Scientist: The target is a DUF190 domain-containing protein from Chloroflexota: MIIQTCKGKRIRIFIGEAQEWHGKPLYRAIVEAVQQHGAAGATVMRGIEGFGPEHHLSTERLPDISENLPILIDIIERTDRVEALLPLLDGMVQRGMITVTSVEIISKKQY

The starting nanobody, numbered sequentially rather than by an antibody scheme, is: EVQLVESGGGLVQAGGSLRLFCAASGFTYDYYTTAWLRQAPGKRREWVADINTFGRTNYADSVKDRFTISRDNAKNTVSLQMNSLKPEDTAIYFCARAEGIIAVGLRSPLESYDYWGQGTQVTVSS

A model of the two together, with the target as the first chain:
């Protein structure tokens, strides 16, 4: 068993659940675009409470304002594959934040 | 480490133009946002404009259509072209950089800026 590491990036996308892209939820469009790009995976997490750049609180505890809960999309990918992906994501996110941090990706290979 | 140095400030008549420069040096991440902020006497620091690694720009409503932010990758500089200047544009202008942030809709949170220049004074006479 060999533990292998490679340089990667963690991409985190912070958007609202109600945001749309060409008639579909933006979070779904992002996952589809990332999948079509050939990335290893993306995880969508729905926040139960939060506020974004517009400074309006959203919470599932209050159904009247639960329709635009915060969405976090978490993508971990190799650095060389991220370079083409980030311009696409920048173009899709009109309101929100994308953070990019360096990571070491640890994997085990079977023999 | 990243260092930011502003230049190009000065005294200008109302209606005039001025171009500010922010020279960046150092290394860290390839993905970042560079912003101009300003602070008038007795007021809080105010976001003016920003530009990310991919050239996407955002502007405060008060400067939209008068100011243009741009990058010159070959010189590692960000500039702010300021046209139709008004006395209320008088302030110390700061260059700031948020590493690891490439899209923030209309603006980055103020606390996300990790690096700041020392500022350059812009004075617009009436």
């Amino acid at each position: 068993m060999i533990i292998q590491t490679c340089k990667g990036k963690r991409i985190r996308i912070f958007i609202g659940e109600a945001q749309e892209w060409h008639g579909k939820p933006l979070y779904r469009a992002i996952v589809e675009a990332v999948q079509q790009h050939g990335a290893a995976g993306a995880t969508v997490m729905r926040g139960i409470e939060g506020f974004g750049p517009e400074h309006h609180l959203s919470t599932e505890r209050l159904p009247d304002i639960s329709e635009n809960l915060p969405i976090l999309i978490d993508i971990i990918e190799r650095t060389d594959r991220v370079e083409a992906l980030l311009p696409l994501l920048d173009g899709m996110v009109q309101r929100g934040m994308i953070t990019v941090t360096s990571v070491e990706i640890i994997s085990k290979k079977q023999y | 480490e990243v260092q930011l140095v502003e230049s190009g400030g000065g005294l200008v008549q109302a209606g005039g133009s001025l171009r500010l420069f922010c020279a960046a040096s150092g290394f860290t991440y390839d993905y970042y946002t560079t912003a101009w902020l300003r602070q008038a006497p007795g007021k809080r620091r105010e976001w003016v404009a920003d530009i990310n690694t991919f050239g996407r720009t955002n502007y405060a409503d008060s400067v939209k259509d008068r100011f243009t932010i741009s990058r010159d990758n070959a010189k590692n500089t960000v500039s702010l072209q300021m046209n139709s200047l008004k006395p209320e544009d008088t302030a110390i202008y700061f260059c700031a950089r948020a590493e690891g942030i490439i899209a923030v809709g209309l603006r980055s949170p103020l606390e996300s800026y990790d690096y700041w220049g020392q500022g350059t004074q812009v004075t617009v006479s009436s």

Colleague: All the structures and binding outcomes here are computational predictions, and none has been measured.

Scientist: What does p.Tyr31His do in the binder's CDR1?

Colleague: Computed binding goes down sharply. Binder Tyr31 rests against target Leu86 and Val100, where a helix meets a strand, and with histidine the nanobody has no reliable placement. The smaller, more polar ring may cover this hydrophobic patch too poorly for the starting design, which remains the parent.

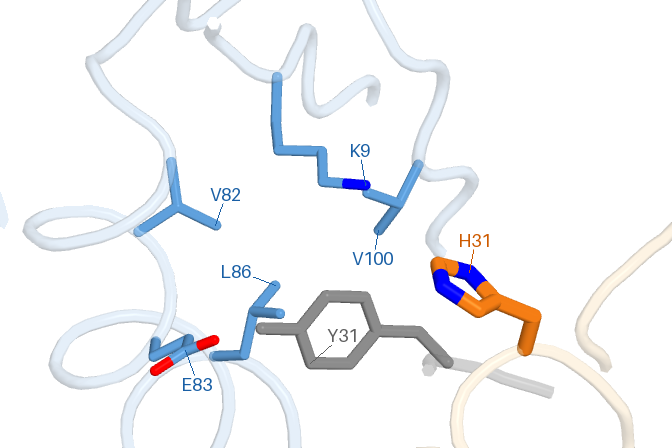
Binder p.Tyr31His near target Leu86 and Val100, with the old side chain gray, the new one orange and target residues blue. The close-ups each come from a single predicted structure, whose polar contacts are dashed; a bond that most other predictions lack is treated as absent in the text.

Scientist: And p.Phe54Ile, in CDR2?

Colleague: It is predicted to be severely damaging. Binder Phe54 lies against Leu86, Pro87 and Asp90 on the target helix, while the variant yields no trustworthy complex. Isoleucine is also hydrophobic, so the flat shape of the ring probably matters.

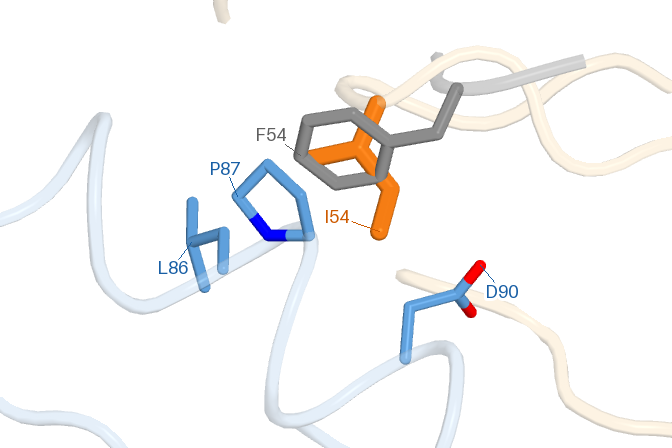
Binder p.Phe54Ile beside target Leu86, Pro87 and Asp90.

Scientist: How does p.Leu106Ile fare in CDR3?

Colleague: Computed binding goes up, and this variant becomes the parent. Binder Leu106 has no consistent contact, but isoleucine settles against target Pro53, Gly96 and Met97. The side chains are the same size, so branching closer to the backbone seems to suit this surface.

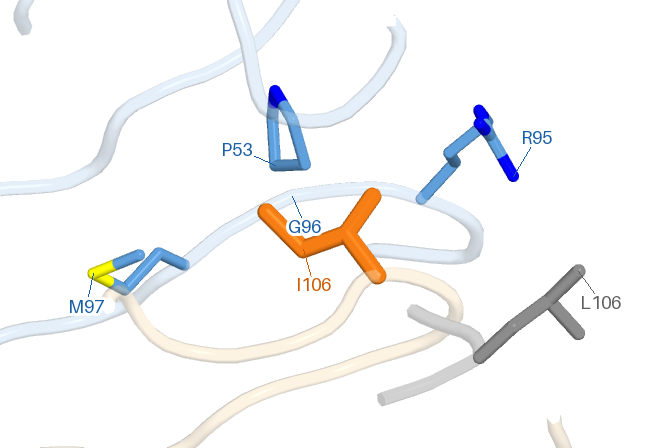
Binder p.Leu106Ile with target Pro53, Gly96 and Met97.

Scientist: What about p.Tyr29Thr + p.Gly100Gln, in CDR1 and CDR3?

Colleague: Computed binding goes down steeply. In the parent, binder Tyr29 hydrogen-bonds to the backbone of target Val100, and binder Gly100 pairs with that same residue, backbone to backbone. The variant cannot be placed with confidence. Glutamine may crowd the pairing, or threonine may fall short; the trial doesn't separate them.

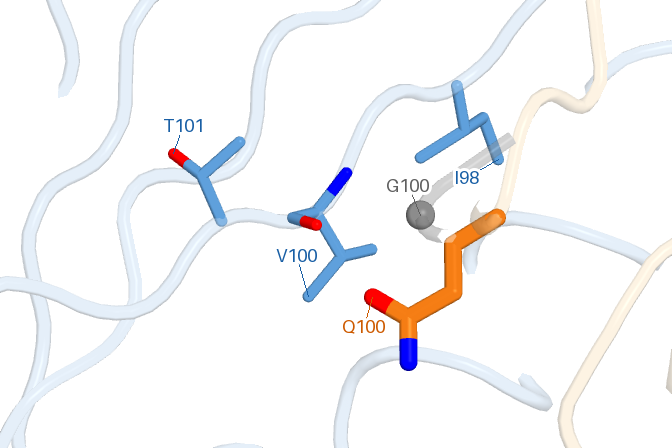
Binder p.Gly100Gln, laid onto the parent's pose, near target Ile98, Val100 and Thr101.

Scientist: Back at binder position 106, what comes of p.Ile106Phe?

Colleague: That mutation is predicted to be damaging, so isoleucine stays. Phenylalanine leans on target Arg95 and gives up Pro53, Gly96 and Met97. The ring is perhaps too bulky to sit where isoleucine does.

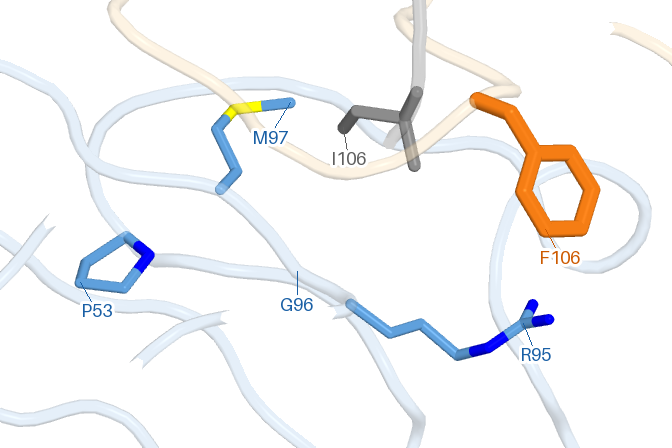
Binder p.Ile106Phe among target Pro53, Arg95, Gly96 and Met97.

Scientist: What happens with p.Phe54Arg + p.Ile101Val?

Colleague: Computed binding goes far down. The parent has Phe54 on the target helix and Ile101, in CDR3, against target Met97; the variant has no dependable binding mode. Arginine might seem a partner for target Asp90, but it likely replaces the ring poorly over Leu86 and Pro87. The shorter valine may also contribute.

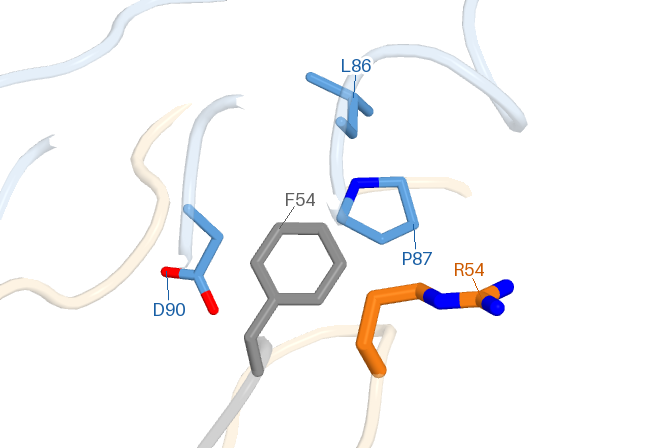
Binder p.Phe54Arg next to target Leu86, Pro87 and Asp90.

Scientist: And p.Arg56Met + p.Ile101Phe?

Colleague: The pair is predicted to be highly damaging. In the parent's CDR2, Arg56 forms a salt bridge with target Asp90 and hydrogen-bonds to its backbone and to target Gln94. The variant's position is uncertain. Methionine lacks the charge and donors for those bonds, and phenylalanine may fit badly against target Met97, so either could be responsible.

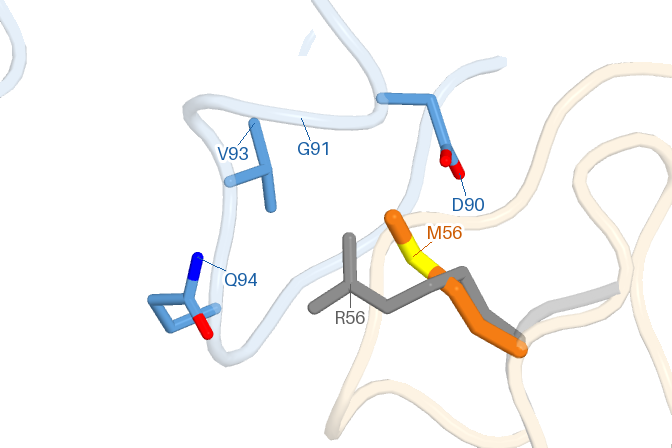
Binder p.Arg56Met, laid onto the parent's pose, near target Asp90 and Gln94.

Scientist: What does p.Val104Gly + p.Ser112Leu do in CDR3?

Colleague: It is predicted to be advantageous, and both mutations pass into the parent. Binder Val104 touches target Val93 and Gln94 and makes a backbone hydrogen bond with Gly96. Glycine loses the packing but bonds to the backbones of target Arg95 and Gly96. Binder Leu112 reaches target Met97, where serine has no lasting contact. The gain could reflect a more flexible loop, added hydrophobic contact, or both.

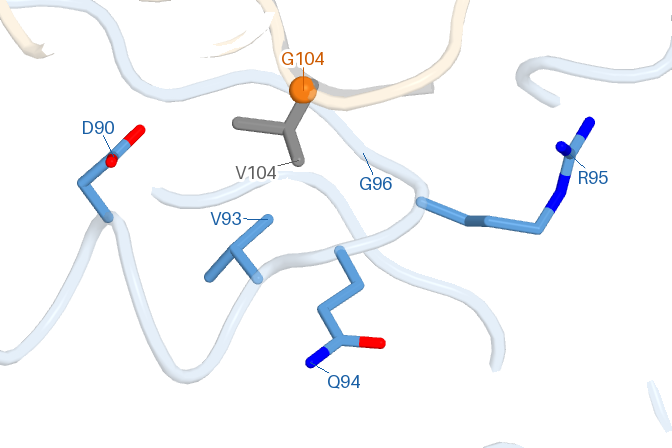
Binder p.Val104Gly alongside target Val93, Gln94, Arg95 and Gly96.

Scientist: How about p.Tyr31Ala + p.Arg56Thr?

Colleague: Computed binding goes down heavily, and no convincing complex emerges. Alanine removes the ring that covers target Leu86 and Val100, while the short, neutral threonine cannot reproduce the salt bridge to target Asp90. How much each loss costs is unclear.

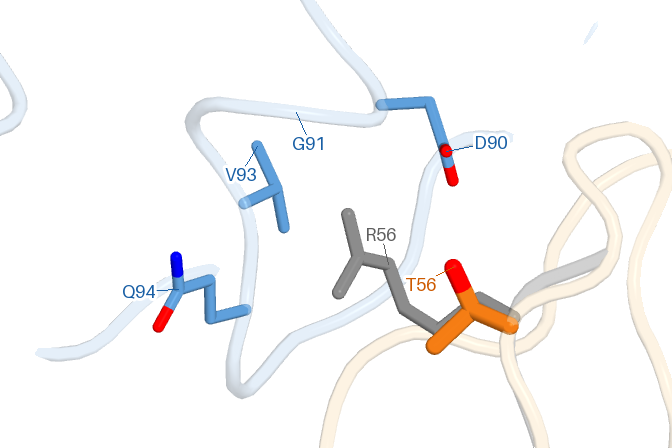
Binder p.Arg56Thr, laid onto the parent's pose, near target Asp90 and Gln94.

Scientist: What follows from p.Gly104Asn + p.Arg107His?

Colleague: Computed binding goes down. Binder Asn104 keeps the backbone bond to target Gly96, adds hydrogen bonds to Asp90 and Val93 and touches Gln94, but loses the bond to Arg95. Binder Arg107 only grazes target His55, and histidine finds no regular partner. The new bonds may not repay the cost of stripping water from asparagine, though neither mutation is isolated.

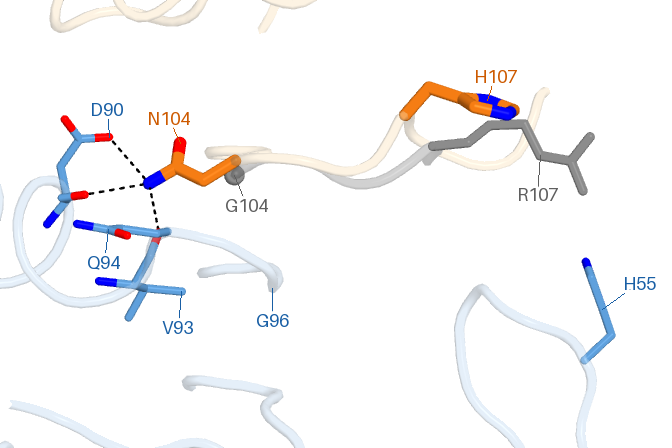
Binder p.Gly104Asn + p.Arg107His with target His55, Asp90, Val93 and Gly96.

Scientist: What about another aromatic in CDR2, p.Phe54Trp?

Colleague: It is predicted to be strongly damaging. Tryptophan still meets target Leu86 and Pro87 but no longer touches Asp90. Being aromatic is apparently not enough, and the larger ring may sit awkwardly on the helix.

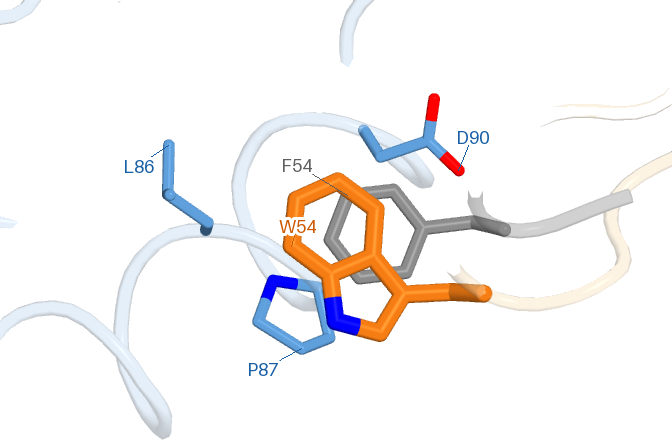
Binder p.Phe54Trp by target Leu86, Pro87 and Asp90.

Scientist: And p.Gly104Tyr?

Colleague: Computed binding goes up, making this the parent. Tyrosine keeps the backbone bond to target Gly96, though not the one to Arg95. It spreads across target Asp90, Val93, Arg95, Gly96 and Ile98 and hydrogen-bonds to Asp90. Elsewhere, binder Asn52 loses its hydrogen bond to target Asp90, and binder Leu112 leaves target Met97. Filling the space between helix and strand with a polar-tipped ring seems to outweigh those losses.

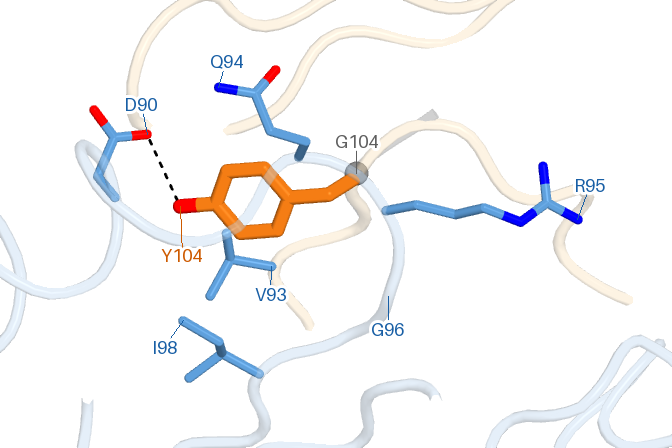
Binder p.Gly104Tyr, with the old binder laid onto the new pose, among target Asp90, Val93, Arg95, Gly96 and Ile98.

Scientist: How does this parent respond to p.Phe54Asn?

Colleague: Its computed binding goes down drastically, and the nanobody's placement becomes unreliable. A small polar amide presumably cannot stand in for a ring over the nonpolar side chains of target Leu86 and Pro87.

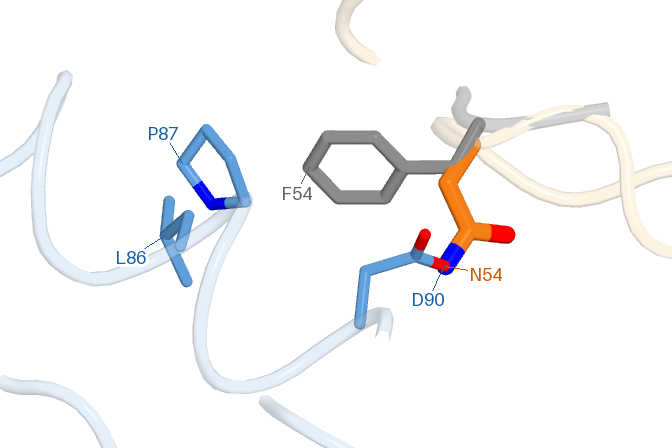
Binder p.Phe54Asn, laid onto the parent's pose, near target Leu86, Pro87 and Asp90.

Scientist: And to p.Phe54Leu?

Colleague: That is predicted to be very damaging too. Leucine reaches target Asp90 but misses Leu86 and Pro87, and binder Tyr29 loses its bond to target Val100. Taken with the tryptophan result, this suggests that phenylalanine has the shape to span the whole patch.

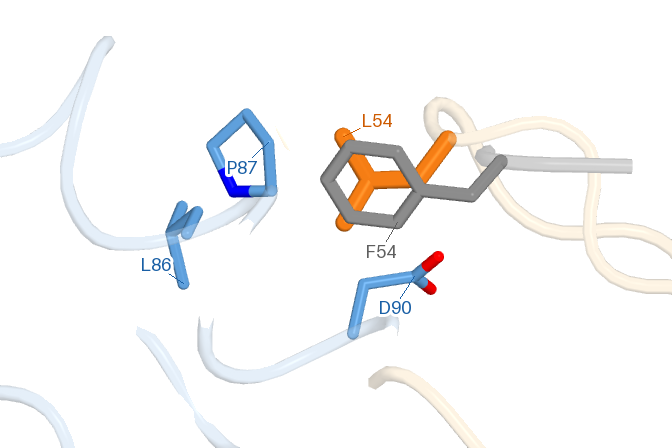
Binder p.Phe54Leu with target Leu86, Pro87 and Asp90.

Scientist: What is the outcome of p.Ile102Leu + p.Tyr104Asn?

Colleague: Computed binding goes down a long way. Binder Leu102 preserves isoleucine's backbone bond and packing with target Ile98. Binder Asn104 hydrogen-bonds to target Asp90, Val93 and Gly96, but its packing is confined to Val93 and Gln94. Binder Asn52 and Arg56 gain contacts with target Asp90, while binder Tyr29 loses its bond. The missing tyrosine ring is a plausible cause, though it is not the only change.

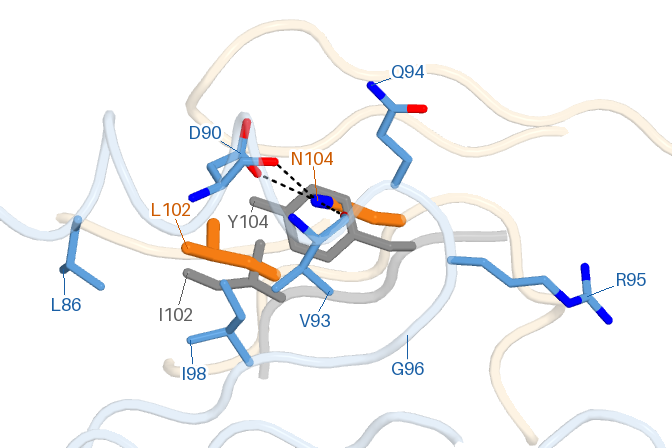
Binder p.Ile102Leu + p.Tyr104Asn near target Asp90, Val93, Gly96 and Ile98.

Scientist: What does p.Tyr31His do on the current parent?

Colleague: Here it is predicted to be tolerated, with about the same computed binding, so the parent stays. Histidine keeps target Leu86 but loses Val100, the nanobody shifts, and binder Tyr29 gives up its hydrogen bond. The contrast with the starting design suggests that the altered CDR3 makes the binder less dependent on CDR1.

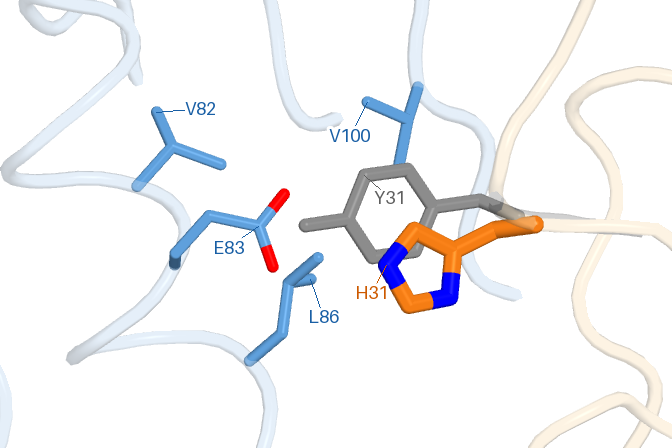
Binder p.Tyr31His beside target Val82, Glu83, Leu86 and Val100.

Scientist: And p.Tyr31Leu + p.Ile102Leu?

Colleague: Computed binding is essentially unchanged, and neither mutation is kept. Binder Leu31 covers target Leu86 and Val100 as tyrosine does, and binder Leu102 maintains the contacts with target Ile98. Binder Ile106 picks up target Pro53 and binder Leu112 picks up target Met97, without a net benefit. This tolerance also points toward binder Asn104 as the likelier problem in its pairing with Leu102.

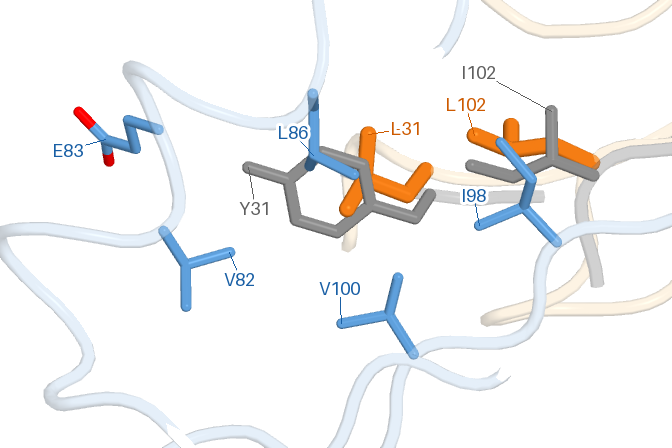
Binder p.Tyr31Leu + p.Ile102Leu with target Leu86, Ile98 and Val100.

Scientist: How does p.Tyr29Arg + p.Tyr104Asn turn out?

Colleague: It is predicted to be damaging. Binder Arg29 merely brushes target Val100, where tyrosine makes a hydrogen bond. Binder Asn104 again trades broad packing for mostly polar contacts around target Asp90 and Val93. Binder Asn52 regains its bond to target Asp90, but binder Ile102 loses its packing against target Ile98, and binder Gly105 its backbone bond to target Arg95. Either mutation may contribute.

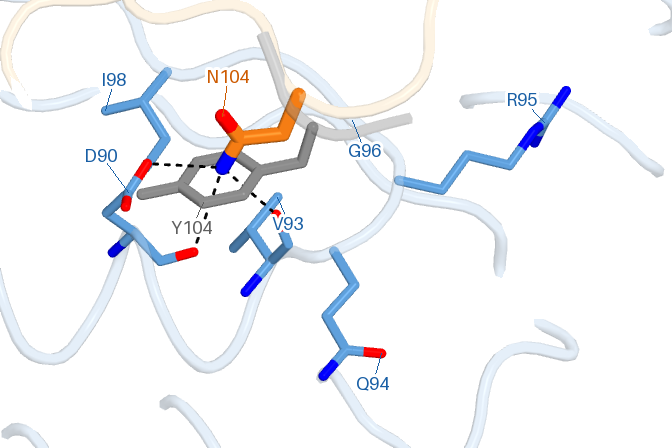
Binder p.Tyr104Asn among target Asp90, Val93, Gln94, Gly96 and Ile98.

Scientist: What about p.Pro109Phe, in CDR3?

Colleague: Computed binding goes down greatly. Binder Pro109 sits against Pro63 in a target loop, whereas phenylalanine meets target Arg61 and Leu62 instead. That exchange alone doesn't explain so large a drop; proline's rigidity may help hold CDR3 in shape.

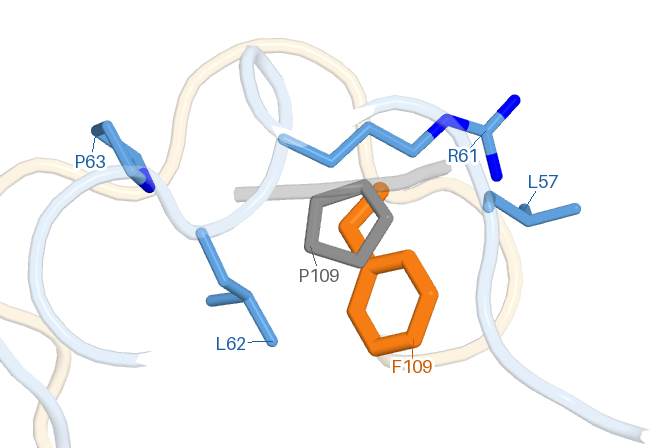
Binder p.Pro109Phe near target Arg61, Leu62 and Pro63.

Scientist: Which design comes out best overall?

Colleague: The one carrying p.Val104Tyr + p.Leu106Ile + p.Ser112Leu relative to the start. Its computed binding is far higher, and its interface is predicted with confidence. Its sequence is: EVQLVESGGGLVQAGGSLRLFCAASGFTYDYYTTAWLRQAPGKRREWVADINTFGRTNYADSVKDRFTISRDNAKNTVSLQMNSLKPEDTAIYFCARAEGIIAYGIRSPLELYDYWGQGTQVTVSS

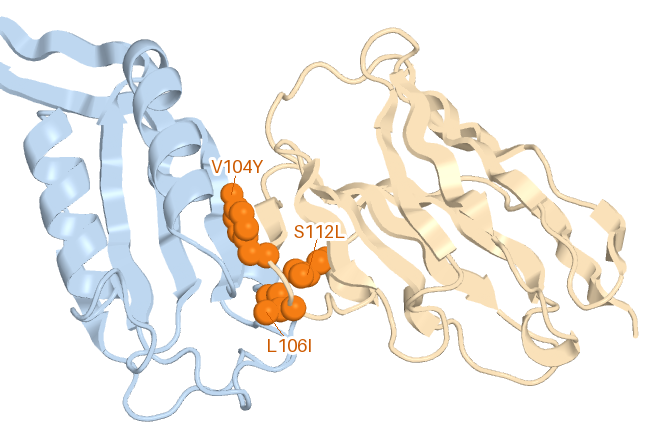
The whole final complex, with the target pale blue, the binder pale orange and side chains that differ from the start as orange spheres.

Scientist: So what does this target want from a binder?

Colleague: The predictions favor a CDR3 that pairs with the target strand, joining the backbones of binder positions 100, 102 and 104 to target Val100, Ile98 and Gly96. They favor tyrosine at binder position 104, filling the space beside the helix and bonding to target Asp90, isoleucine over leucine or phenylalanine at 106, and proline over phenylalanine at 109. On the target helix, binder Phe54 is the clearest preference, since every replacement tried comes with a large predicted loss.

Binder Arg56 pairs with target Asp90, binder Ile101 covers target Met97, and binder Tyr29 and Gly100 bond to target Val100. These seem worth keeping, although they change only in paired mutations. With the altered CDR3, binder position 31 accepts histidine or leucine and 102 accepts leucine, while the value of Leu112 alone is unresolved. The predictions argue against resizing the ring at binder position 54, and against trading close packing at 104 for a small polar side chain, even one that makes more hydrogen bonds.